# Reshaping a nanobody against a putative pre-16S rRNA nuclease

The target was a putative pre-16S rRNA nuclease from the Parcubacteria group, possibly a single domain of it: MNLLAVDFGEKNIGLAFCDTEIKLPLSLESLRVETEEQALQEISETIKSRNIELAVFGLPLNFEFKETKQSQKTRDFAAKLEEKLGVKIYFINEVLSSLLASRLKESSKNTHSSSALLLLEDYLDKLEEQAK

The starting binder was a 118-residue nanobody: EVQLQASGGGLVQPGGSLRLSCAASGITVRTYFMSWYRQAPGKQREVVATIYTNGDTWYQDSVEGRFTISRDMAKNTVYLQMNSLKPEDTAVYFCNARDIDYEGPQYWGQGTQVTVSS

The target site combined strands (including Leu59, Leu61 and Tyr90 through Val95), a loop bearing Phe63 and Phe65, and helices carrying Leu99, Arg103, Asp122, Asp125, Lys126 and Glu129. Numbering runs sequentially along each chain, without an antibody scheme. All structures and binding effects here were computed rather than measured.

## Step 1: tyrosine 59 to phenylalanine, aspartate 99 to tyrosine

The model said that Phe59 in the binder's CDR2 loop and Tyr99 in CDR3 weakened the interface. They removed a hydroxyl and a negative charge, but neither the start nor this variant had a reliable placement on the target, so contacts could not explain why.

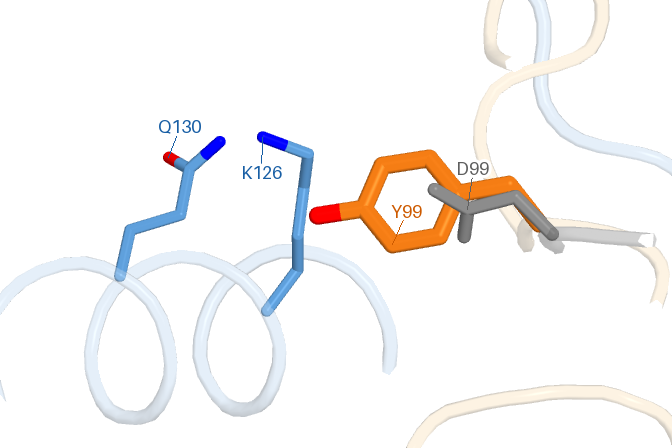
Aspartate 99 to tyrosine with target Lys126 and Gln130; in close-ups, old side chains are gray, new ones orange and target residues blue. Dashes in these pictures mark polar contacts in a single prediction; the discussion ignores those that don't recur across predictions.

## Step 2: phenylalanine 33 to tryptophan, aspartate 99 to tyrosine

With Trp33 in CDR1 and Tyr99 in CDR3, predicted affinity decreased. The added aromatic surface did not settle the binder's position.

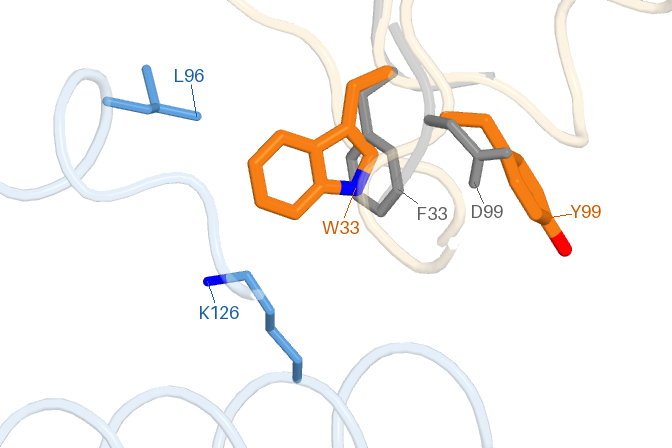
Phenylalanine 33 to tryptophan and aspartate 99 to tyrosine with target Leu96 and Lys126, the old binder overlaid on the new pose.

## Step 3: threonine 31 to serine, phenylalanine 33 to isoleucine, serine 35 to arginine

CDR1 received Ser31, Ile33 and Arg35, and the computed outcome was a decline. The loop lost a ring and gained a positive charge, with no dependable contacts to interpret.

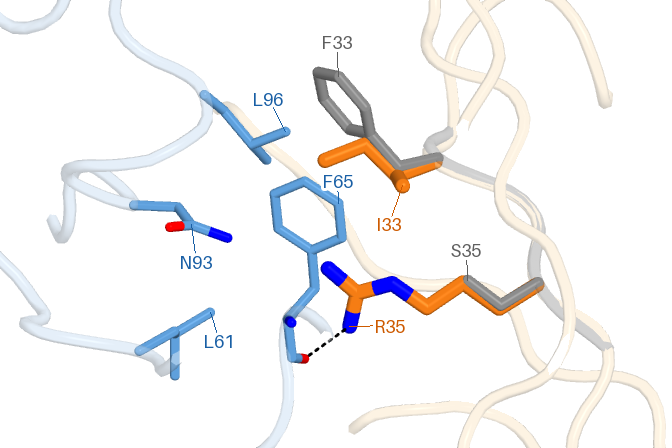
Serine 35 to arginine and phenylalanine 33 to isoleucine with target Leu61, Phe65 and Asn93, the old binder overlaid on the new pose.

## Step 4: phenylalanine 33 to tryptophan, isoleucine 100 to leucine

The binder took Trp33 in CDR1 and Leu100 in CDR3, and predicted binding was impaired. Both substitutions kept hydrophobic character, and the pose remained uncertain.

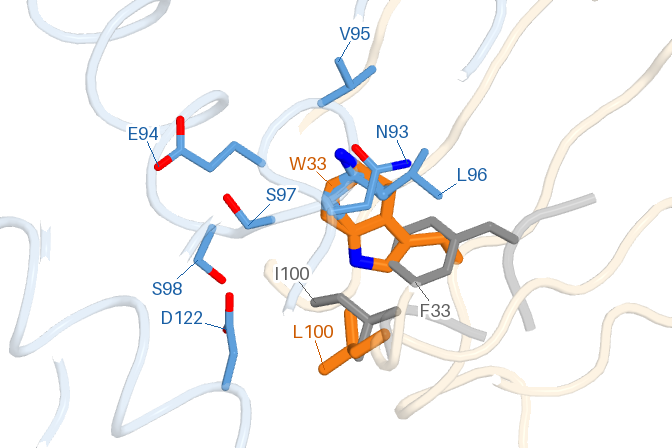
Isoleucine 100 to leucine and phenylalanine 33 to tryptophan with target Asn93, Val95 and Asp122.

## Step 5: asparagine 54 to leucine, aspartate 99 to isoleucine

According to the model, Leu54 in CDR2 and Ile99 in CDR3 weakened the interface. Trading polar groups for greasy ones yielded no convincing docking arrangement.

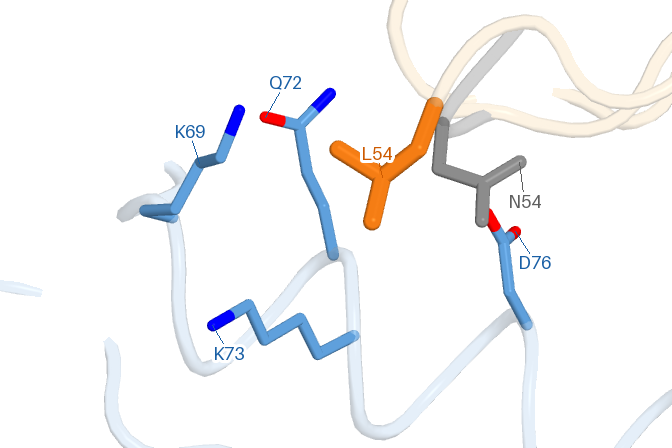
Asparagine 54 to leucine with target Lys69, Gln72 and Lys73, the old binder overlaid on the new pose.

## Step 6: aspartate 101 to serine, tyrosine 102 to arginine

As a result of Ser101 and Arg102, expected affinity fell. CDR3 became more positive, but its target partners stayed unresolved.

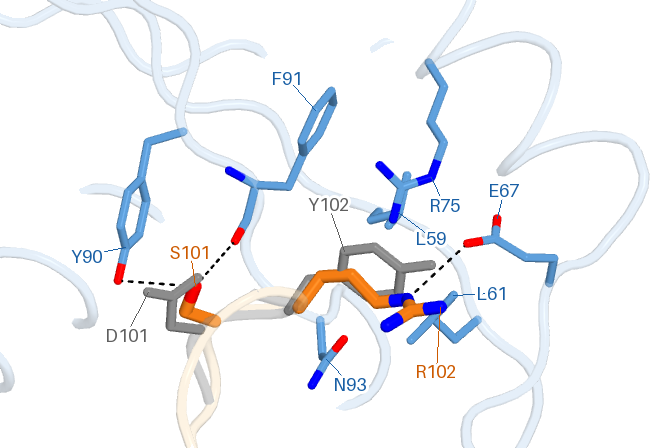
Tyrosine 102 to arginine and aspartate 101 to serine with target Leu59, Glu67 and Phe91.

## Step 7: phenylalanine 33 to leucine, aspartate 101 to isoleucine, tyrosine 102 to aspartate

Leu33, Ile101 and Asp102 entered the binder together, and modelled binding declined. They removed two rings and shifted a charge along CDR3, again without a trustworthy pose.

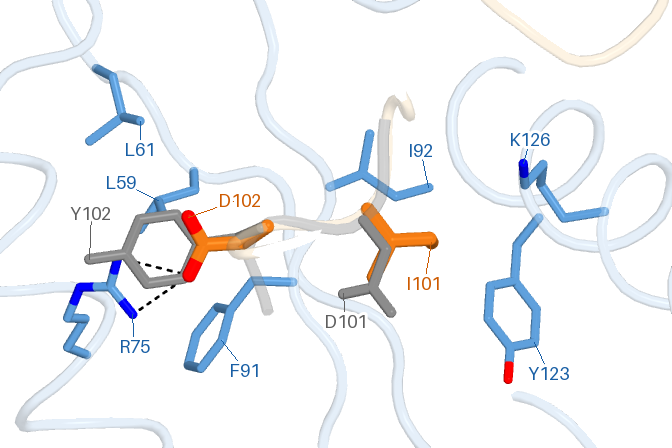
Tyrosine 102 to aspartate and aspartate 101 to isoleucine with target Arg75, Phe91 and Ile92.

## Step 8: arginine 98 to asparagine, isoleucine 100 to glutamine

CDR3 was given Asn98 and Gln100, and what followed was a predicted impairment. Neutral amides replaced a charge and a hydrophobic group without fixing the binder in place. The starting design remained the current lead.

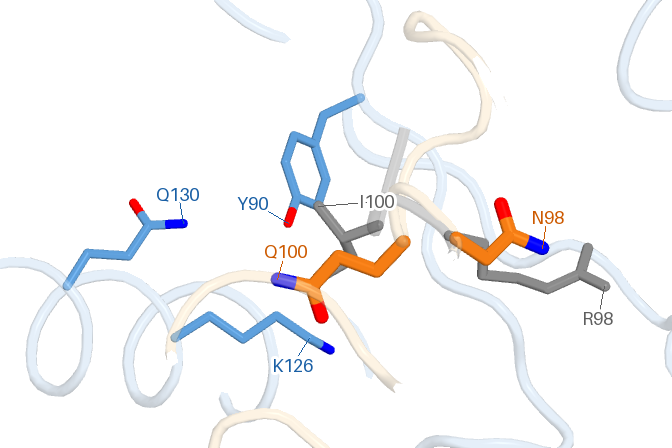
Isoleucine 100 to glutamine and arginine 98 to asparagine with target Tyr90, Lys126 and Gln130, the old binder overlaid on the new pose.

## Step 9: phenylalanine 33 to tryptophan, aspartate 56 to leucine, tyrosine 59 to phenylalanine

The model said that Trp33, Leu56 and Phe59 greatly strengthened the interface, and all three were carried forward.

A well-defined pose appeared. In CDR1, Trp33 lay against target Phe65, Asn93, Glu94 and Val95. In CDR2, Leu56 met target Leu100, a more natural neighbor for leucine than for charged aspartate, while Phe59 only grazed target Arg103.

Trp33 and Phe59 had each appeared in losing variants, so the gain may have needed Leu56 or the whole combination. No variant separated those possibilities.

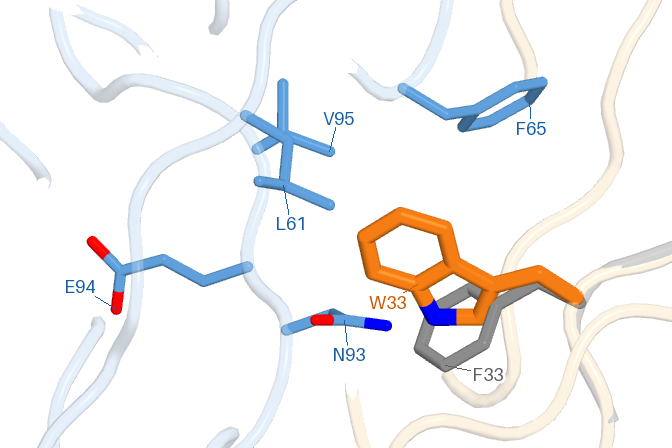
Phenylalanine 33 to tryptophan with target Leu61, Phe65, Asn93, Glu94 and Val95, the old binder overlaid on the new pose.

## Step 10: isoleucine 100 to leucine, tyrosine 102 to proline

With Leu100 and Pro102 in CDR3, predicted affinity increased, and this design became the current lead.

Like the isoleucine, binder Leu100 rested against target Ile92 and Asp122 and hydrogen-bonded through its backbone to Asn93, though it lost contact with Lys126. Binder Tyr102 had touched target Leu59, Leu61 and Glu67; proline touched Leu59, Phe91 and Asn93. Its compact, rigid ring may have steadied the loop beside the target strand, but the two substitutions share the credit.

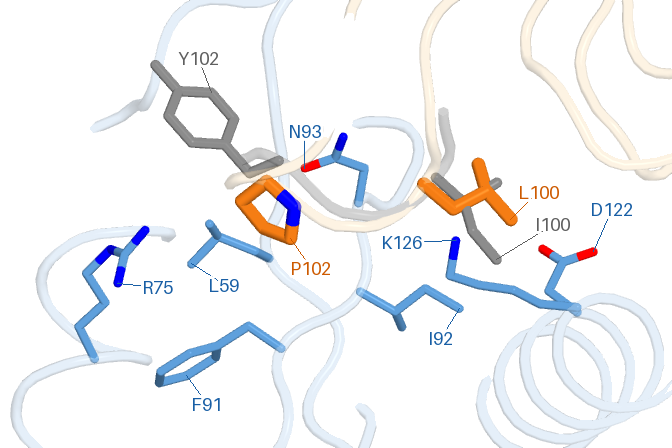
Tyrosine 102 to proline and isoleucine 100 to leucine with target Leu59, Phe91, Ile92 and Asn93.

## Step 11: tyrosine 52 to glutamine, arginine 98 to lysine, aspartate 99 to asparagine

The binder received Gln52, Lys98 and Asn99, and the computed outcome was a steep decline.

In the current lead, Tyr52 leaned on target Val95 and Arg98 on Phe65, while Asp99 formed a salt bridge with target Lys126 and a backbone hydrogen bond to Asn93. The variant could no longer be placed reliably. Losing the ring or the charge pair could have mattered, since amides replace neither.

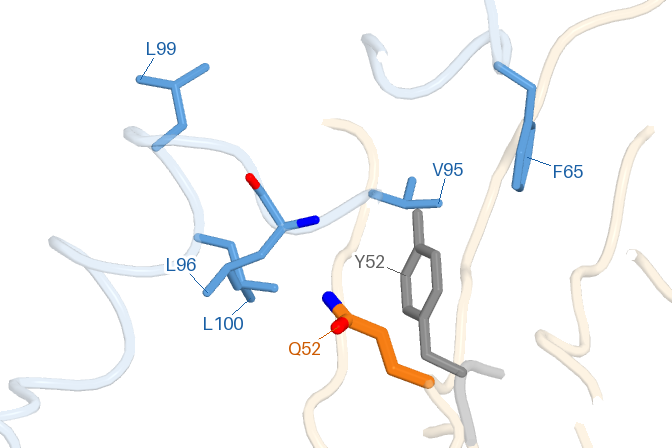
Tyrosine 52 to glutamine with target Phe65, Val95 and Leu99.

## Step 12: threonine 28 to serine, arginine 30 to phenylalanine, asparagine 54 to threonine

The binder was changed to carry Ser28, Phe30 and Thr54, and predicted binding was impaired.

Arg30 in CDR1 had formed salt bridges with target Asp125 and Glu129, whereas phenylalanine found no stable partner. Thr28 had packed against and hydrogen-bonded to Glu129; serine offered just a backbone hydrogen bond. In CDR2, Thr54 lost a faint contact with target Leu118.

Binder Thr31 gained a hydrogen bond to Glu129, and binder Glu64 a salt bridge to Arg103. These apparently did not compensate, perhaps because the acidic helix had lost its arginine partner.

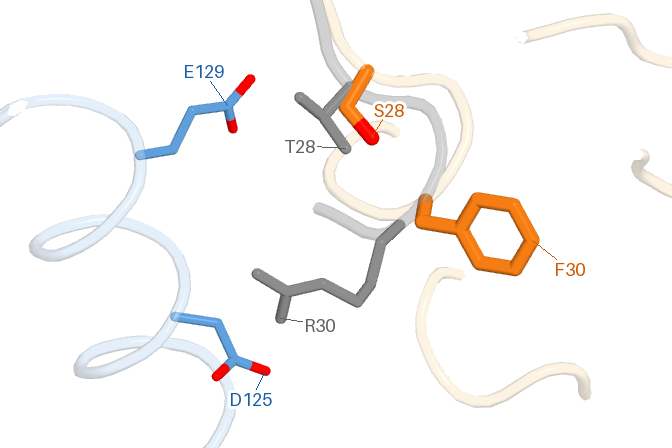
Threonine 28 to serine and arginine 30 to phenylalanine with target Asp125 and Glu129.

## Step 13: tryptophan 33 to tyrosine, tryptophan 58 to tyrosine

In the model, Tyr33 and Tyr58 sharply weakened the interface.

Binder Trp33 had spanned target Leu61, Phe65, Asn93, Glu94 and Val95. Tyrosine kept only Phe65 and Asn93, adding a hydrogen bond to the latter's backbone. In CDR2, Tyr58 touched target Phe63 as tryptophan had. Elsewhere, binder Val47 lost target Phe65, and binder Leu100 lost Ile92. The smaller ring at 33 seemed the likelier cause, though it was not tested alone.

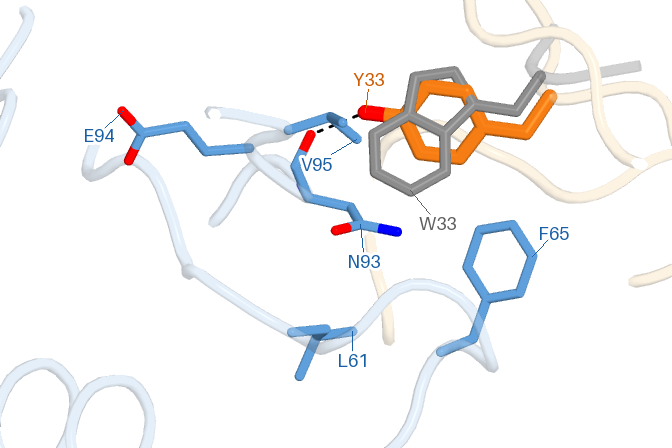
Tryptophan 33 to tyrosine with target Leu61, Phe65, Asn93, Glu94 and Val95.

## Step 14: tyrosine 52 to phenylalanine, proline 102 to serine

As a result of Phe52 and Ser102, expected affinity dropped steeply.

Binder Phe52 kept target Val95 and added Phe65, which binder Val47 stopped touching. Ser102 stayed against target Phe91 and gained a backbone-to-backbone hydrogen bond there, something proline cannot donate, but lost Leu59 and Asn93. Reduced packing, a looser loop or the missing tyrosine hydroxyl may have outweighed that bond.

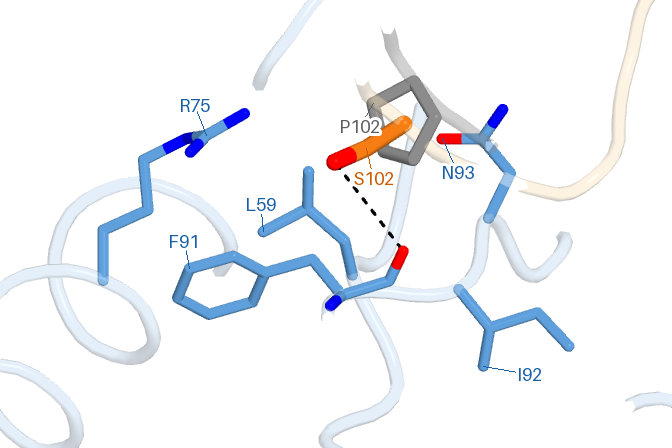
Proline 102 to serine with target Leu59, Phe91 and Asn93.

## Step 15: tryptophan 33 to glutamate, aspartate 99 to tryptophan

Glu33 and Trp99 entered the binder, and modelled binding declined severely.

Trp33 had covered the patch around target Phe65 and Val95, and Asp99 had paired with Lys126. The pose became uncertain, plausibly because a charge suited the greasy patch poorly and tryptophan could not form the salt bridge.

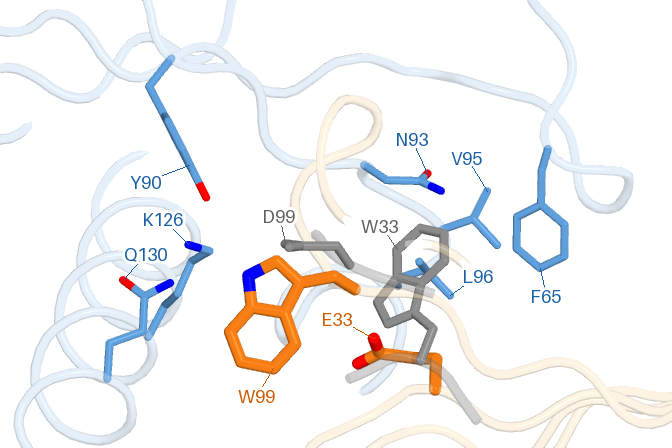
Tryptophan 33 to glutamate and aspartate 99 to tryptophan with target Phe65, Val95 and Lys126.

## Step 16: tyrosine 52 to arginine, proline 102 to tyrosine

The binder took Arg52 and Tyr102, and a large predicted impairment followed.

Tyr52 had contacted target Val95, and Pro102 had contacted Leu59, Phe91 and Asn93; now no clear pose remained. Tyr102 had been compatible with docking in step 9, which cast suspicion on arginine beside the hydrophobic valine, without proving it.

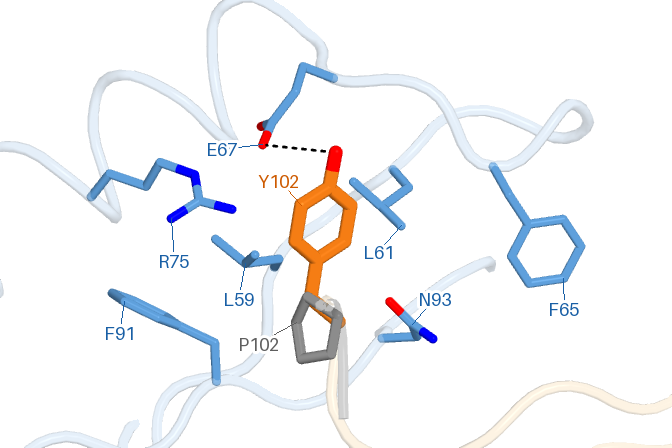
Proline 102 to tyrosine with target Leu59, Leu61, Phe91 and Asn93.

## Step 17: threonine 28 to serine, tryptophan 58 to leucine

The model said that Ser28 and Leu58 strengthened the interface, and both were kept.

Ser28 only brushed target Glu129, giving up threonine's hydrogen bond. Where binder Trp58 had touched only target Phe63, leucine also reached Leu99 and Arg103. Binder Val47 and Gln60 gained contact with Phe63, and the Phe59 backbone hydrogen-bonded to Arg103. The smaller side chain may have let CDR2 sit closer, although its effect was not isolated.

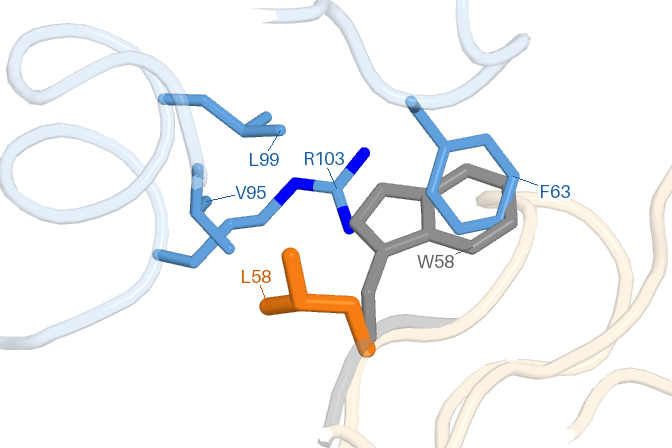
Tryptophan 58 to leucine with target Phe63, Val95, Leu99 and Arg103.

## What the predictions favor

The step 17 design was the best overall, with a confident modelled interface and far better predicted binding than the start. It carried Ser28, Trp33, Leu56, Leu58, Phe59, Leu100 and Pro102.

Its sequence was: EVQLQASGGGLVQPGGSLRLSCAASGISVRTYWMSWYRQAPGKQREVVATIYTNGLTLFQDSVEGRFTISRDMAKNTVYLQMNSLKPEDTAVYFCNARDLDPEGPQYWGQGTQVTVSS

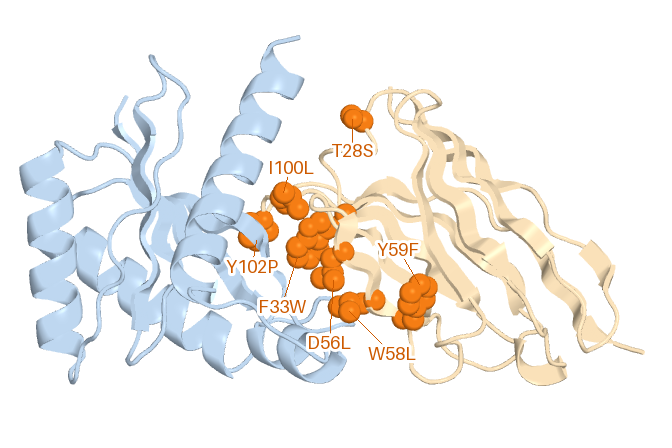
The whole final complex, with the target pale blue, the binder pale orange and side chains that differ from the start as orange spheres.

The predictions favor a broad tryptophan at binder position 33 over target Phe65 and Val95, supported by Tyr52, Arg98 and framework Tyr37 and Val47. They favor leucines at binder 56, against target Leu100 and Leu104, and at 58, against Phe63 and Leu99. Along the target's Phe91 to Asn93 strand, they favor binder Leu100, with its backbone hydrogen bonds, and a compact Pro102.

Around that core, they favor complementary charges: binder Arg30 for target Asp125 and Glu129, Asp99 for Lys126, and Asp61 for Arg103.

Although substitutions were only tested in groups, the predictions argue against shrinking or charging Trp33, replacing Tyr52, stripping the charge from Arg30 or Asp99, or trading packing at 33 or 102 for an extra hydrogen bond.